The starting design is a 121-residue nanobody aimed at a MazF-family toxin from Pediococcus. Every structure and binding effect described here is inferred by computation, not observed.

Target: MKINDIATAFVRYLKFDDGKRRPILIVKVKNEFVLAFKITSKFASKSKSVRKNYFEITQWKKANLKKPSWVNLNAQPLEFPIKMVGKSFGHLSEKDRVSFYEFLKKRY

Starting nanobody: EVQLVESGGGTVQPGGSLRLSCEVSGTIYNIVFDGWDRQAPGKQRELVATITNDGSTAYADSVKGRFAISRDKDKNTVYLEMNNLKPEDTAVYYCDVFEGRRRGGNLYISWGQGTQVTVSS

In silico complex, binder last:
């Protein structure tokens, strides 16, 4: 498991412990956890202010995603215990990695 | 708390080579990736190359095959080997570091002061 890998993980709502599996983009691997951003295909349903912080994965097929997808940067990356993270199934293309790092630098 | 010092810039002829260095010091918690960006006069800053903490690299199309980024973790130094330099490579080159804090997931970026690279005949 490495940086820019795409895996599945449970994402829990704080008040209601109803786990939801979701693709995540790994940005840091630590001993017992990873830092990751959530990946979503639900872009059009978001408000304009939320959408401005979504990074488009333009080569989503090369990343082994099944449909057009965005990285959600509205919040800091989340910590996921490694045991809650599924096996890596995808990886950002080089073009998307370059664009993603440029997107990150403009926001932080 | 993090400090970045670039060196290795200069003036070269087209086809020449330079090696840039970026020494990272200060309180370093959790580097996510390092990078080199450049800014030519009158242009926007653009990403040149990045290297993740686990060694994965990515390059802008304009430099791919000519530039190589690497890291020496023992020296906390990031290098950019620039070969077959062209006049369009003339720019101020900045190194950067993205770091995550120990817990809480916050990301921070630090930039260096820049080093001038000039490619002219």
């Amino acid at each position: 498991m490495k940086i820019n890998d795409i895996a599945t993980a449970f994402v829990r709502y704080l008040k209601f412990d109803d786990g939801k599996r979701r693709p995540i983009l790994i940005v840091k691997v630590k001993n017992e956890f990873v830092l990751a951003f959530k990946i979503t295909s639900k872009f059009a349903s978001k408000s304009k202010s939320v959408r401005k912080n979504y990074f488009e994965i333009t080569q989503w097929k090369k990343a082994n995603l099944k449909k057009p997808s965005w990285v959600n940067l509205n919040a800091q990356p989340l910590e996921f215990p490694i045991k809650m993270v599924g096996k890596s199934f995808g990886h950002l293309s080089e073009k998307d990695r370059v664009s993603f790092y440029e997107f990150l630098k403009k926001r932080y | 708390e993090v400090q970045l010092v670039e060196s290795g810039g200069g003036t070269v002829q087209p086809g020449g080579s330079l090696r840039l260095s970026c020494e990272v010091s200060g309180t370093i918690y959790n580097i996510v990736f390092d990078g080199w960006d450049r800014q030519a006069p009158g242009k926007q800053r653009e990403l040149v190359a990045t290297i993740t903490n686990d060694g994965s690299t990515a390059y802008a199309d304009s430099v791919k095959g000519r530039f190589a980024i690497s890291r020496d973790k023992d020296k906390n130094t990031v290098y950019l080997e620039m070969n077959n330099l062209k006049p369009e490579d003339t720019a101020v080159y900045y190194c950067d570091v993205f770091e995550g804090r120990r817990r809480g997931g916050n990301l921070y970026i630090s930039w260096g002061q820049g080093t001038q690279v000039t490619v002219s005949s």

Residues are numbered sequentially along each chain, not by an antibody scheme. The nanobody lies against the target helix running from E94 to K105. Its F33, L47 and T50 surround the target's Y101, while its D37 and D96 form salt bridges with the target's K105. CDR1 meets the target's strand at V27 and K28, CDR2 reaches the target's I3 and R97, and CDR3 covers the target's Q76, P77 and Y108. Each round swaps nanobody residues in the baseline, the best design so far.

If the A58I variant were made, would it lose grip on the target?

Result: No, its predicted grip tightens, and it becomes the baseline. In CDR2, alanine touches only the target's R97, whereas isoleucine also reaches V98 and Y101. The larger hydrophobic side chain probably fills spare room along the helix.

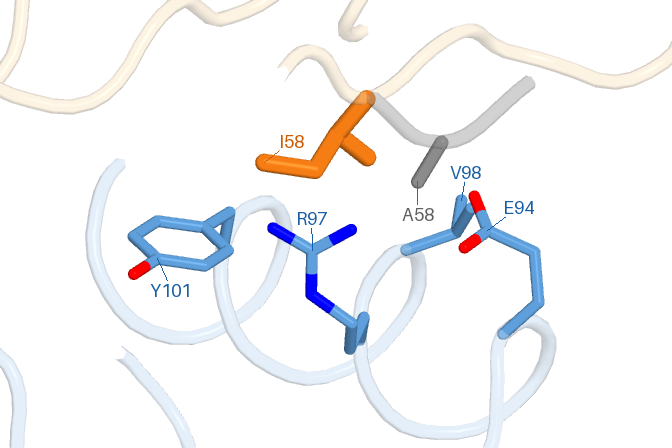
A58I, with the old side chain gray, the new one orange, and the target's E94, R97, V98 and Y101 blue. Each close-up shows one of several predicted models, with close polar atoms joined by dashes; a bond that most other predictions lack is treated as absent in the text.

If we swap in F98L and I109R, does the binder hold on any differently?

Result: Yes, it is predicted to hold better, and both CDR3 swaps join the baseline. Leucine keeps phenylalanine's contact with the target's Y108. Arginine, like isoleucine, rests against the target's K105 and Y108, but adds hydrogen bonds to their backbone. These may outweigh its positive charge lying near K105, though neither swap can be credited alone.

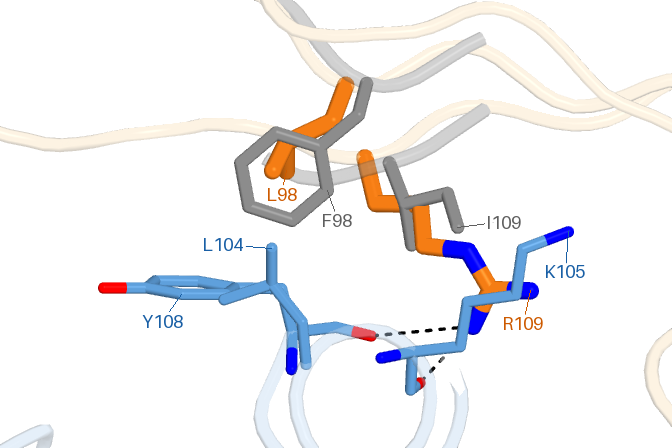
F98L and I109R beside the target's L104, K105 and Y108.

Quick check on N30D: gain, loss or wash?

Result: A predicted gain, and it is carried forward. In CDR1, asparagine hydrogen-bonds to the target's K28 and K30, while aspartate only grazes them. Direct contacts there don't explain the gain, but a negative charge near lysines may help at a distance. The binder's D54 also picks up a hydrogen bond to the backbone of the target's I3.

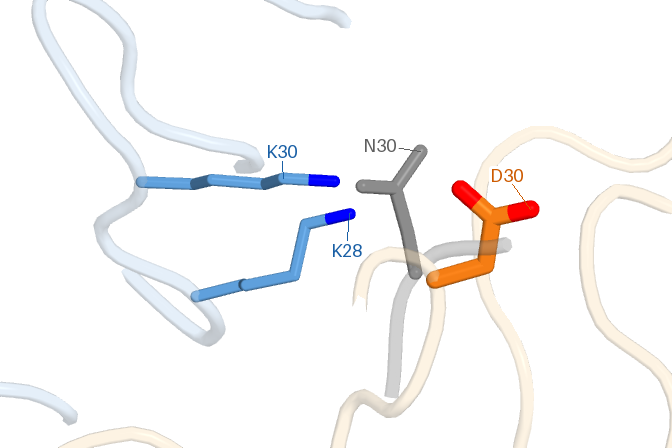
N30D beside the target's K28 and K30.

After G104T and G105N, does binding go down?

Result: No, predicted binding stays level, so the baseline stands. Neither CDR3 glycine has a lasting target contact, nor does the threonine. The asparagine meets the target's L35 and P77 and hydrogen-bonds to P77's backbone, with no evident net benefit.

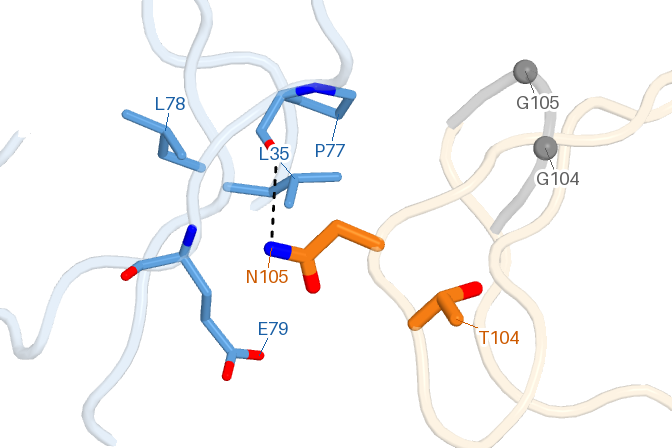
G104T and G105N near the target's L35, P77, L78 and E79, with the old binder laid onto the new pose.

Would a variant with N53S and L107A lose grip?

Result: No, its modelled grip is about the same, and neither swap is kept. In CDR2, asparagine leans on the target's K28, which serine only skims. In CDR3, alanine retains leucine's contacts with the target's P77 and Y108 and adds a backbone hydrogen bond with Q76, suggesting that leucine's full bulk is dispensable.

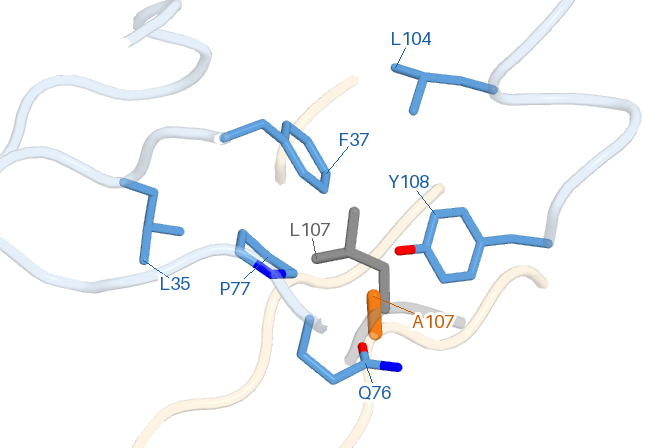
L107A among the target's L35, F37, Q76, P77, L104 and Y108.

With G105N alone, does the binder hold on any differently?

Result: Not really; the prediction is much as before, and the baseline stays. Unlike glycine, asparagine hydrogen-bonds to the backbone of the target's P77. An exposed hydrogen bond may gain little because it replaces one with water.

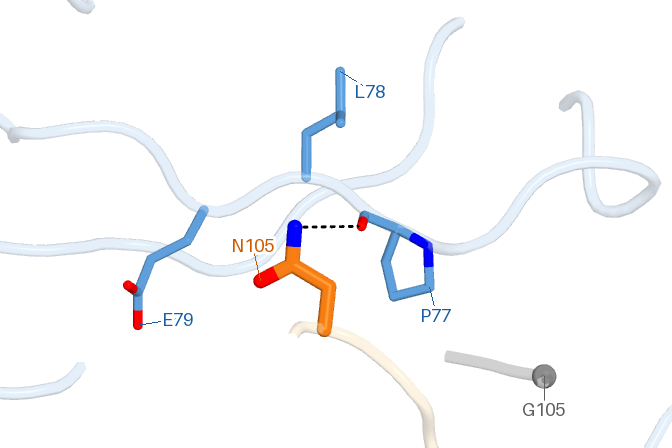
G105N near the target's P77, L78 and E79, with the old binder laid onto the new pose.

Is R103H a gain, a loss or a wash?

Result: A computed wash, so it is set aside. Neither arginine nor histidine at this CDR3 position makes steady contact with the target, which probably explains the indifference.

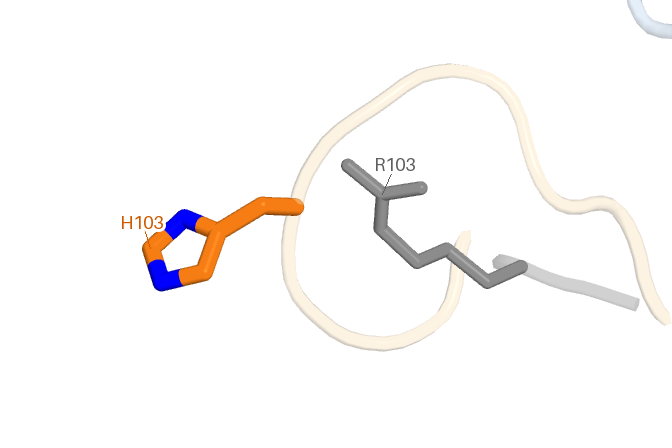
R103H, with the old binder laid onto the new pose and no target residue close enough to draw.

Does binding fall after N106R?

Result: No, it is expected to stay level, and the baseline is unchanged. Asparagine and arginine both just brush the target's Q76 from CDR3, so the added length and charge find no firm partner.

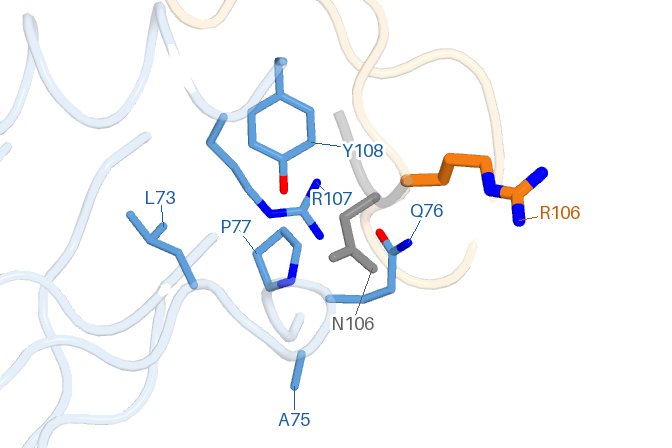
N106R near the target's Q76, P77, R107 and Y108.

If G104T and N106R were combined, would the binder lose grip?

Result: No, predicted grip stays about the same, and the pair is dropped. Threonine makes a glancing contact with the target's Q76 that glycine lacks, and arginine is as marginal there as asparagine. Both appear to sit at the interface's rim.

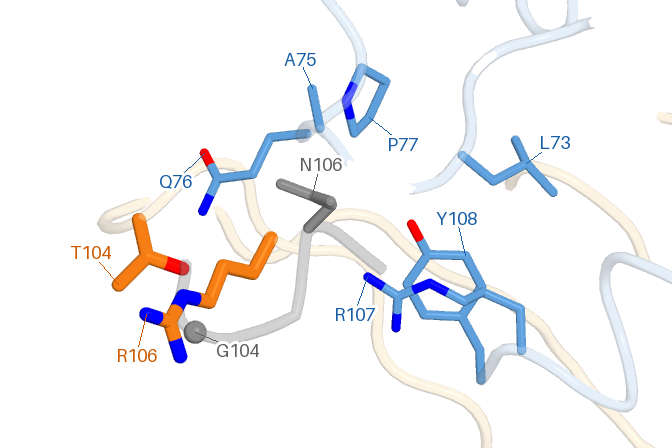
G104T and N106R near the target's Q76, P77, R107 and Y108.

If we swap in T52F and R109D, does the hold change?

Result: Yes, the predicted hold is far worse, and both are discarded. In the baseline, CDR2's T52 sits against the target's I3 and Y101, while CDR3's R109 touches the target's K105 and Y108 and hydrogen-bonds to K105's backbone. The variant cannot be placed reliably, so its contacts are unknown. Phenylalanine may be too bulky, and aspartate cannot donate arginine's hydrogen bond; either or both could be responsible.

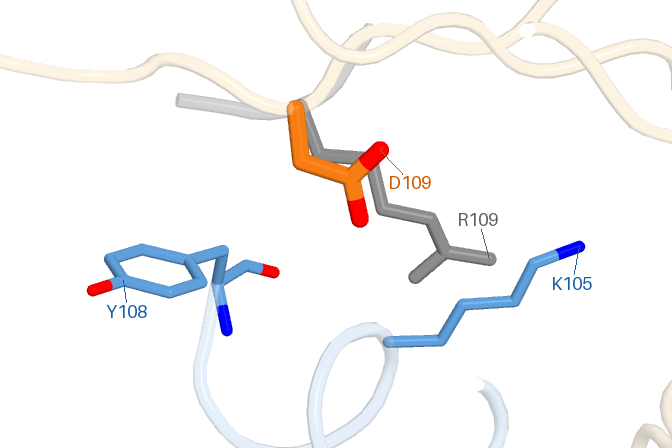
R109D near the target's K105 and Y108, with the variant laid onto the baseline's pose.

What about F33L with G100Y: gain, loss or wash?

Result: A predicted loss, so the baseline stands. In CDR1, phenylalanine spans the target's Y101, L104 and K105, but leucine reaches only Y101. In CDR3, tyrosine replaces an unengaged glycine, meeting the target's L35 and P77 and hydrogen-bonding to E79. These additions may fail to repay the lost helix contacts, though the effects are not separated here.

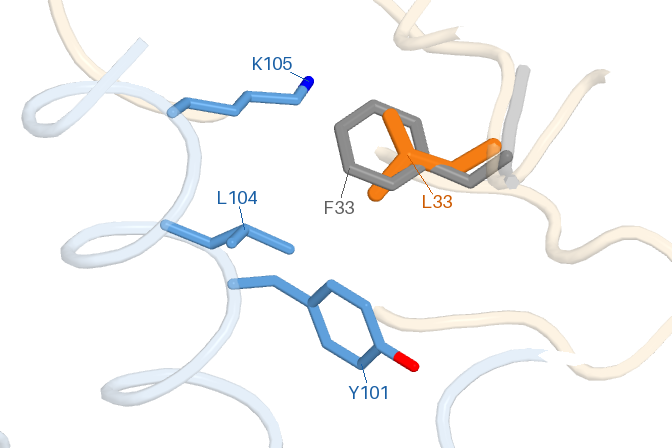
F33L beside the target's Y101, L104 and K105.

After F33I alone, does binding go down?

Result: Yes, predicted binding drops sharply, and phenylalanine stays. Isoleucine touches the target's Y101 and K105 but, like leucine, misses L104. The binder's L47, T50 and T57 also lose helix contacts. The broad aromatic ring seems to seat this whole face in a way that smaller aliphatic side chains cannot.

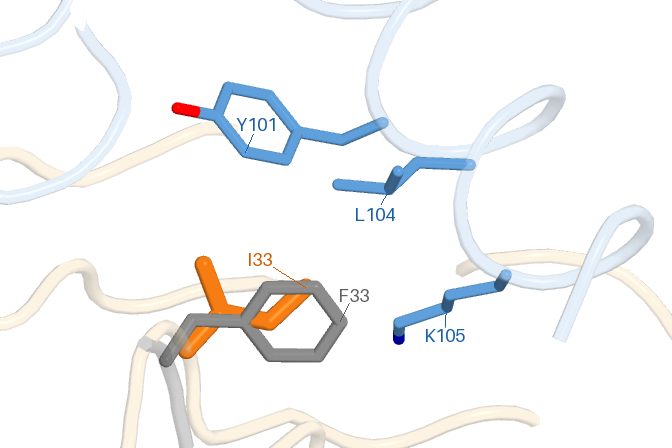
F33I beside the target's Y101, L104 and K105.

If the N53K variant were made, would it lose grip?

Result: Yes, its modelled grip loosens, and it is not kept. Lysine gives up asparagine's contact with the target's K28 and only grazes I3. Serine also weakened that contact, alongside L107A, without a predicted cost, so lysine's length or its positive charge near K28 is the likelier problem.

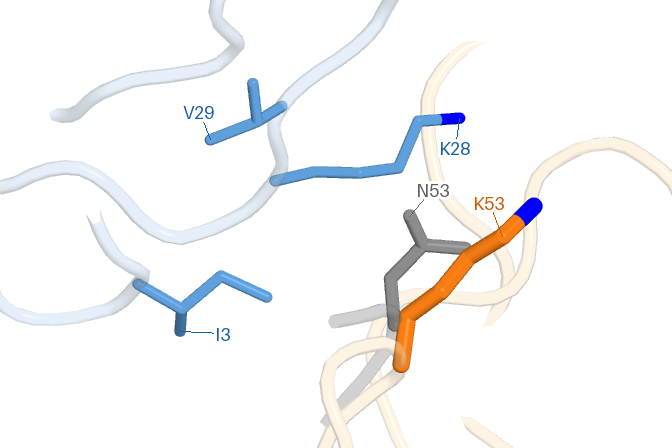
N53K near the target's I3, K28 and V29.

With L107M swapped in, is the hold any different?

Result: Not really; it is predicted to match the baseline, which stays. Methionine preserves leucine's contacts with the target's P77 and Y108 and extends to F37. This hydrophobic patch seems to accept either chain equally well.

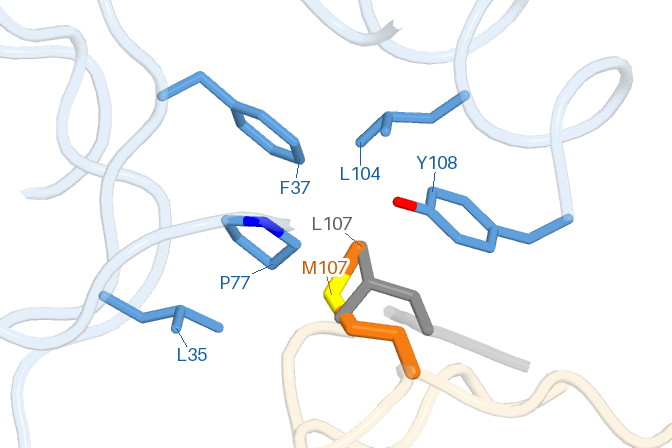
L107M among the target's L35, F37, P77, L104 and Y108.

Quick check on R103L: gain, loss or wash?

Result: A predicted wash, and it is not adopted. Arginine has no lasting contact, and leucine merely skims the target's E79. The binder's D54 loses its hydrogen bond to the target's I3, as in some other level rounds, so that bond looks dispensable.

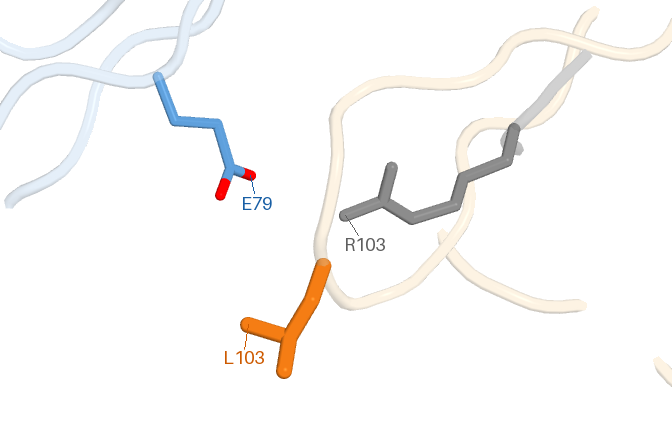
R103L near the target's E79, with the old binder laid onto the new pose.

Does S56G bring binding down?

Result: No, computed binding stays level, and serine remains. Both residues at this CDR2 position lie at the fringe of the target's R97, so the hydroxyl apparently contributes little.

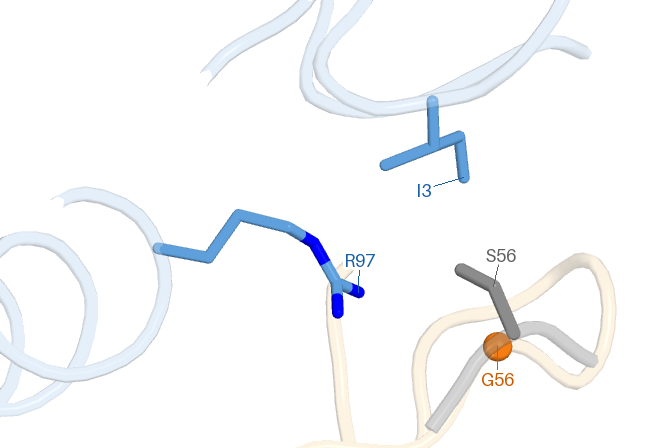
S56G near the target's I3 and R97.

Would the R101L variant lose grip?

Result: No, its expected grip is about the same, leaving the baseline in place. This CDR3 arginine lightly touches the target's K28 and E79, while leucine makes no steady contact. With a like and an opposite charge nearby, arginine may have little net attraction to lose.

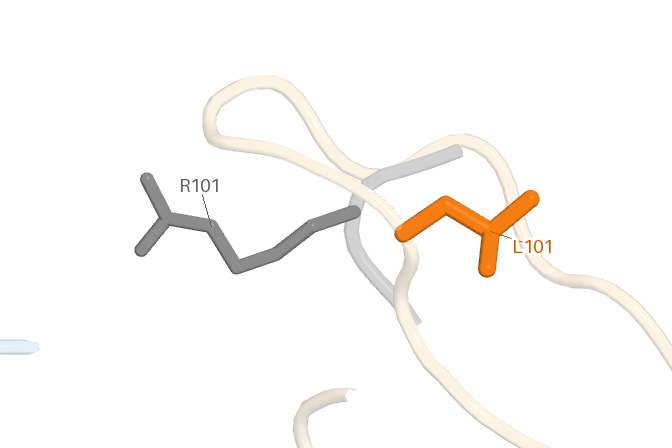
R101L, with the old binder laid onto the new pose and no target residue close enough to draw.

If we swap in Y29T, does the binder hold on differently?

Result: Not really; the predicted hold is similar, and the swap is passed over. This CDR1 position hydrogen-bonds to the target's K30 through its backbone, which threonine does just as tyrosine does.

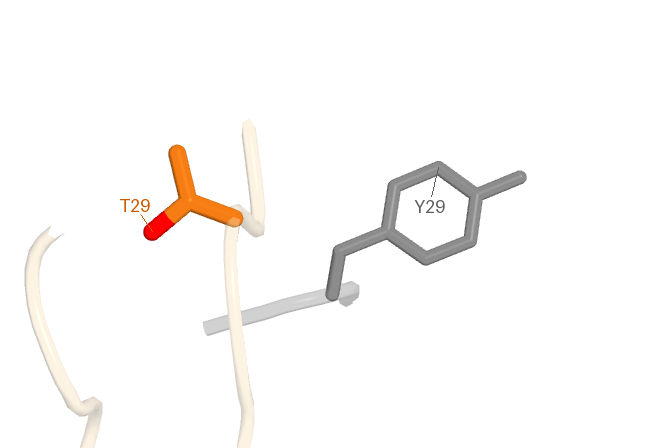
Y29T, with the old binder laid onto the new pose and no target residue close enough to draw.

Is L107Y a gain, a loss or a wash?

Result: A predicted loss, so leucine stays. Tyrosine keeps the target's P77 and gains L35 and a backbone hydrogen bond with Q76, but loses Y108. Leucine, alanine and methionine all reach Y108, suggesting that the rigid ring fits poorly beside it.

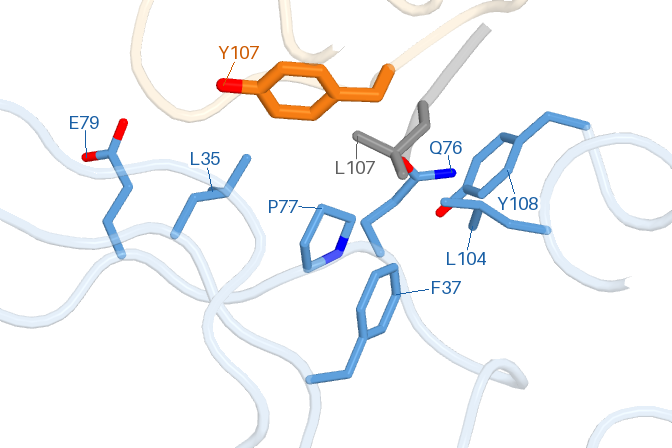
L107Y among the target's L35, F37, Q76, P77, L104 and Y108.

The best design overall carries N30D, A58I, F98L and I109R. It is predicted to bind far better than the start, with a confidently modelled interface.

Final nanobody: EVQLVESGGGTVQPGGSLRLSCEVSGTIYDIVFDGWDRQAPGKQRELVATITNDGSTIYADSVKGRFAISRDKDKNTVYLEMNNLKPEDTAVYYCDVLEGRRRGGNLYRSWGQGTQVTVSS

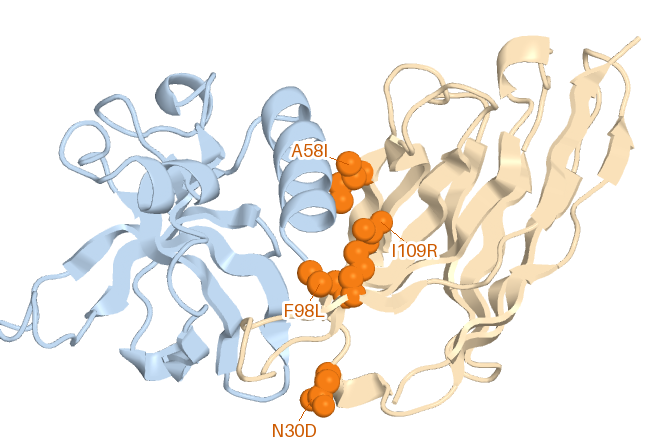
The final complex, with the target pale blue, the binder pale orange and side chains that differ from the start as orange spheres.

What does this target want from a binder?

The predictions favor close hydrophobic coverage of its helix: phenylalanine at binder position 33 across the target's Y101, L104 and K105, and isoleucine at binder position 58 against the target's R97, V98 and Y101. They favor the binder's L98 and R109 as a pair near the target's Y108, an aliphatic residue at binder position 107, and aspartate at binder position 30 near the target's K28 and K30. Salt bridges from the binder's D37 and D96 to the target's K105, and from the binder's K64 to the target's E94, remain in the final model but are untested.

On the binder, the predictions argue against replacing the ring at 33 with a smaller aliphatic chain, lysine at 53, tyrosine at 107, and T52F combined with R109D. The swaps tried at 29, 56, 101 and 103 to 106 make little predicted difference, even when they add a hydrogen bond.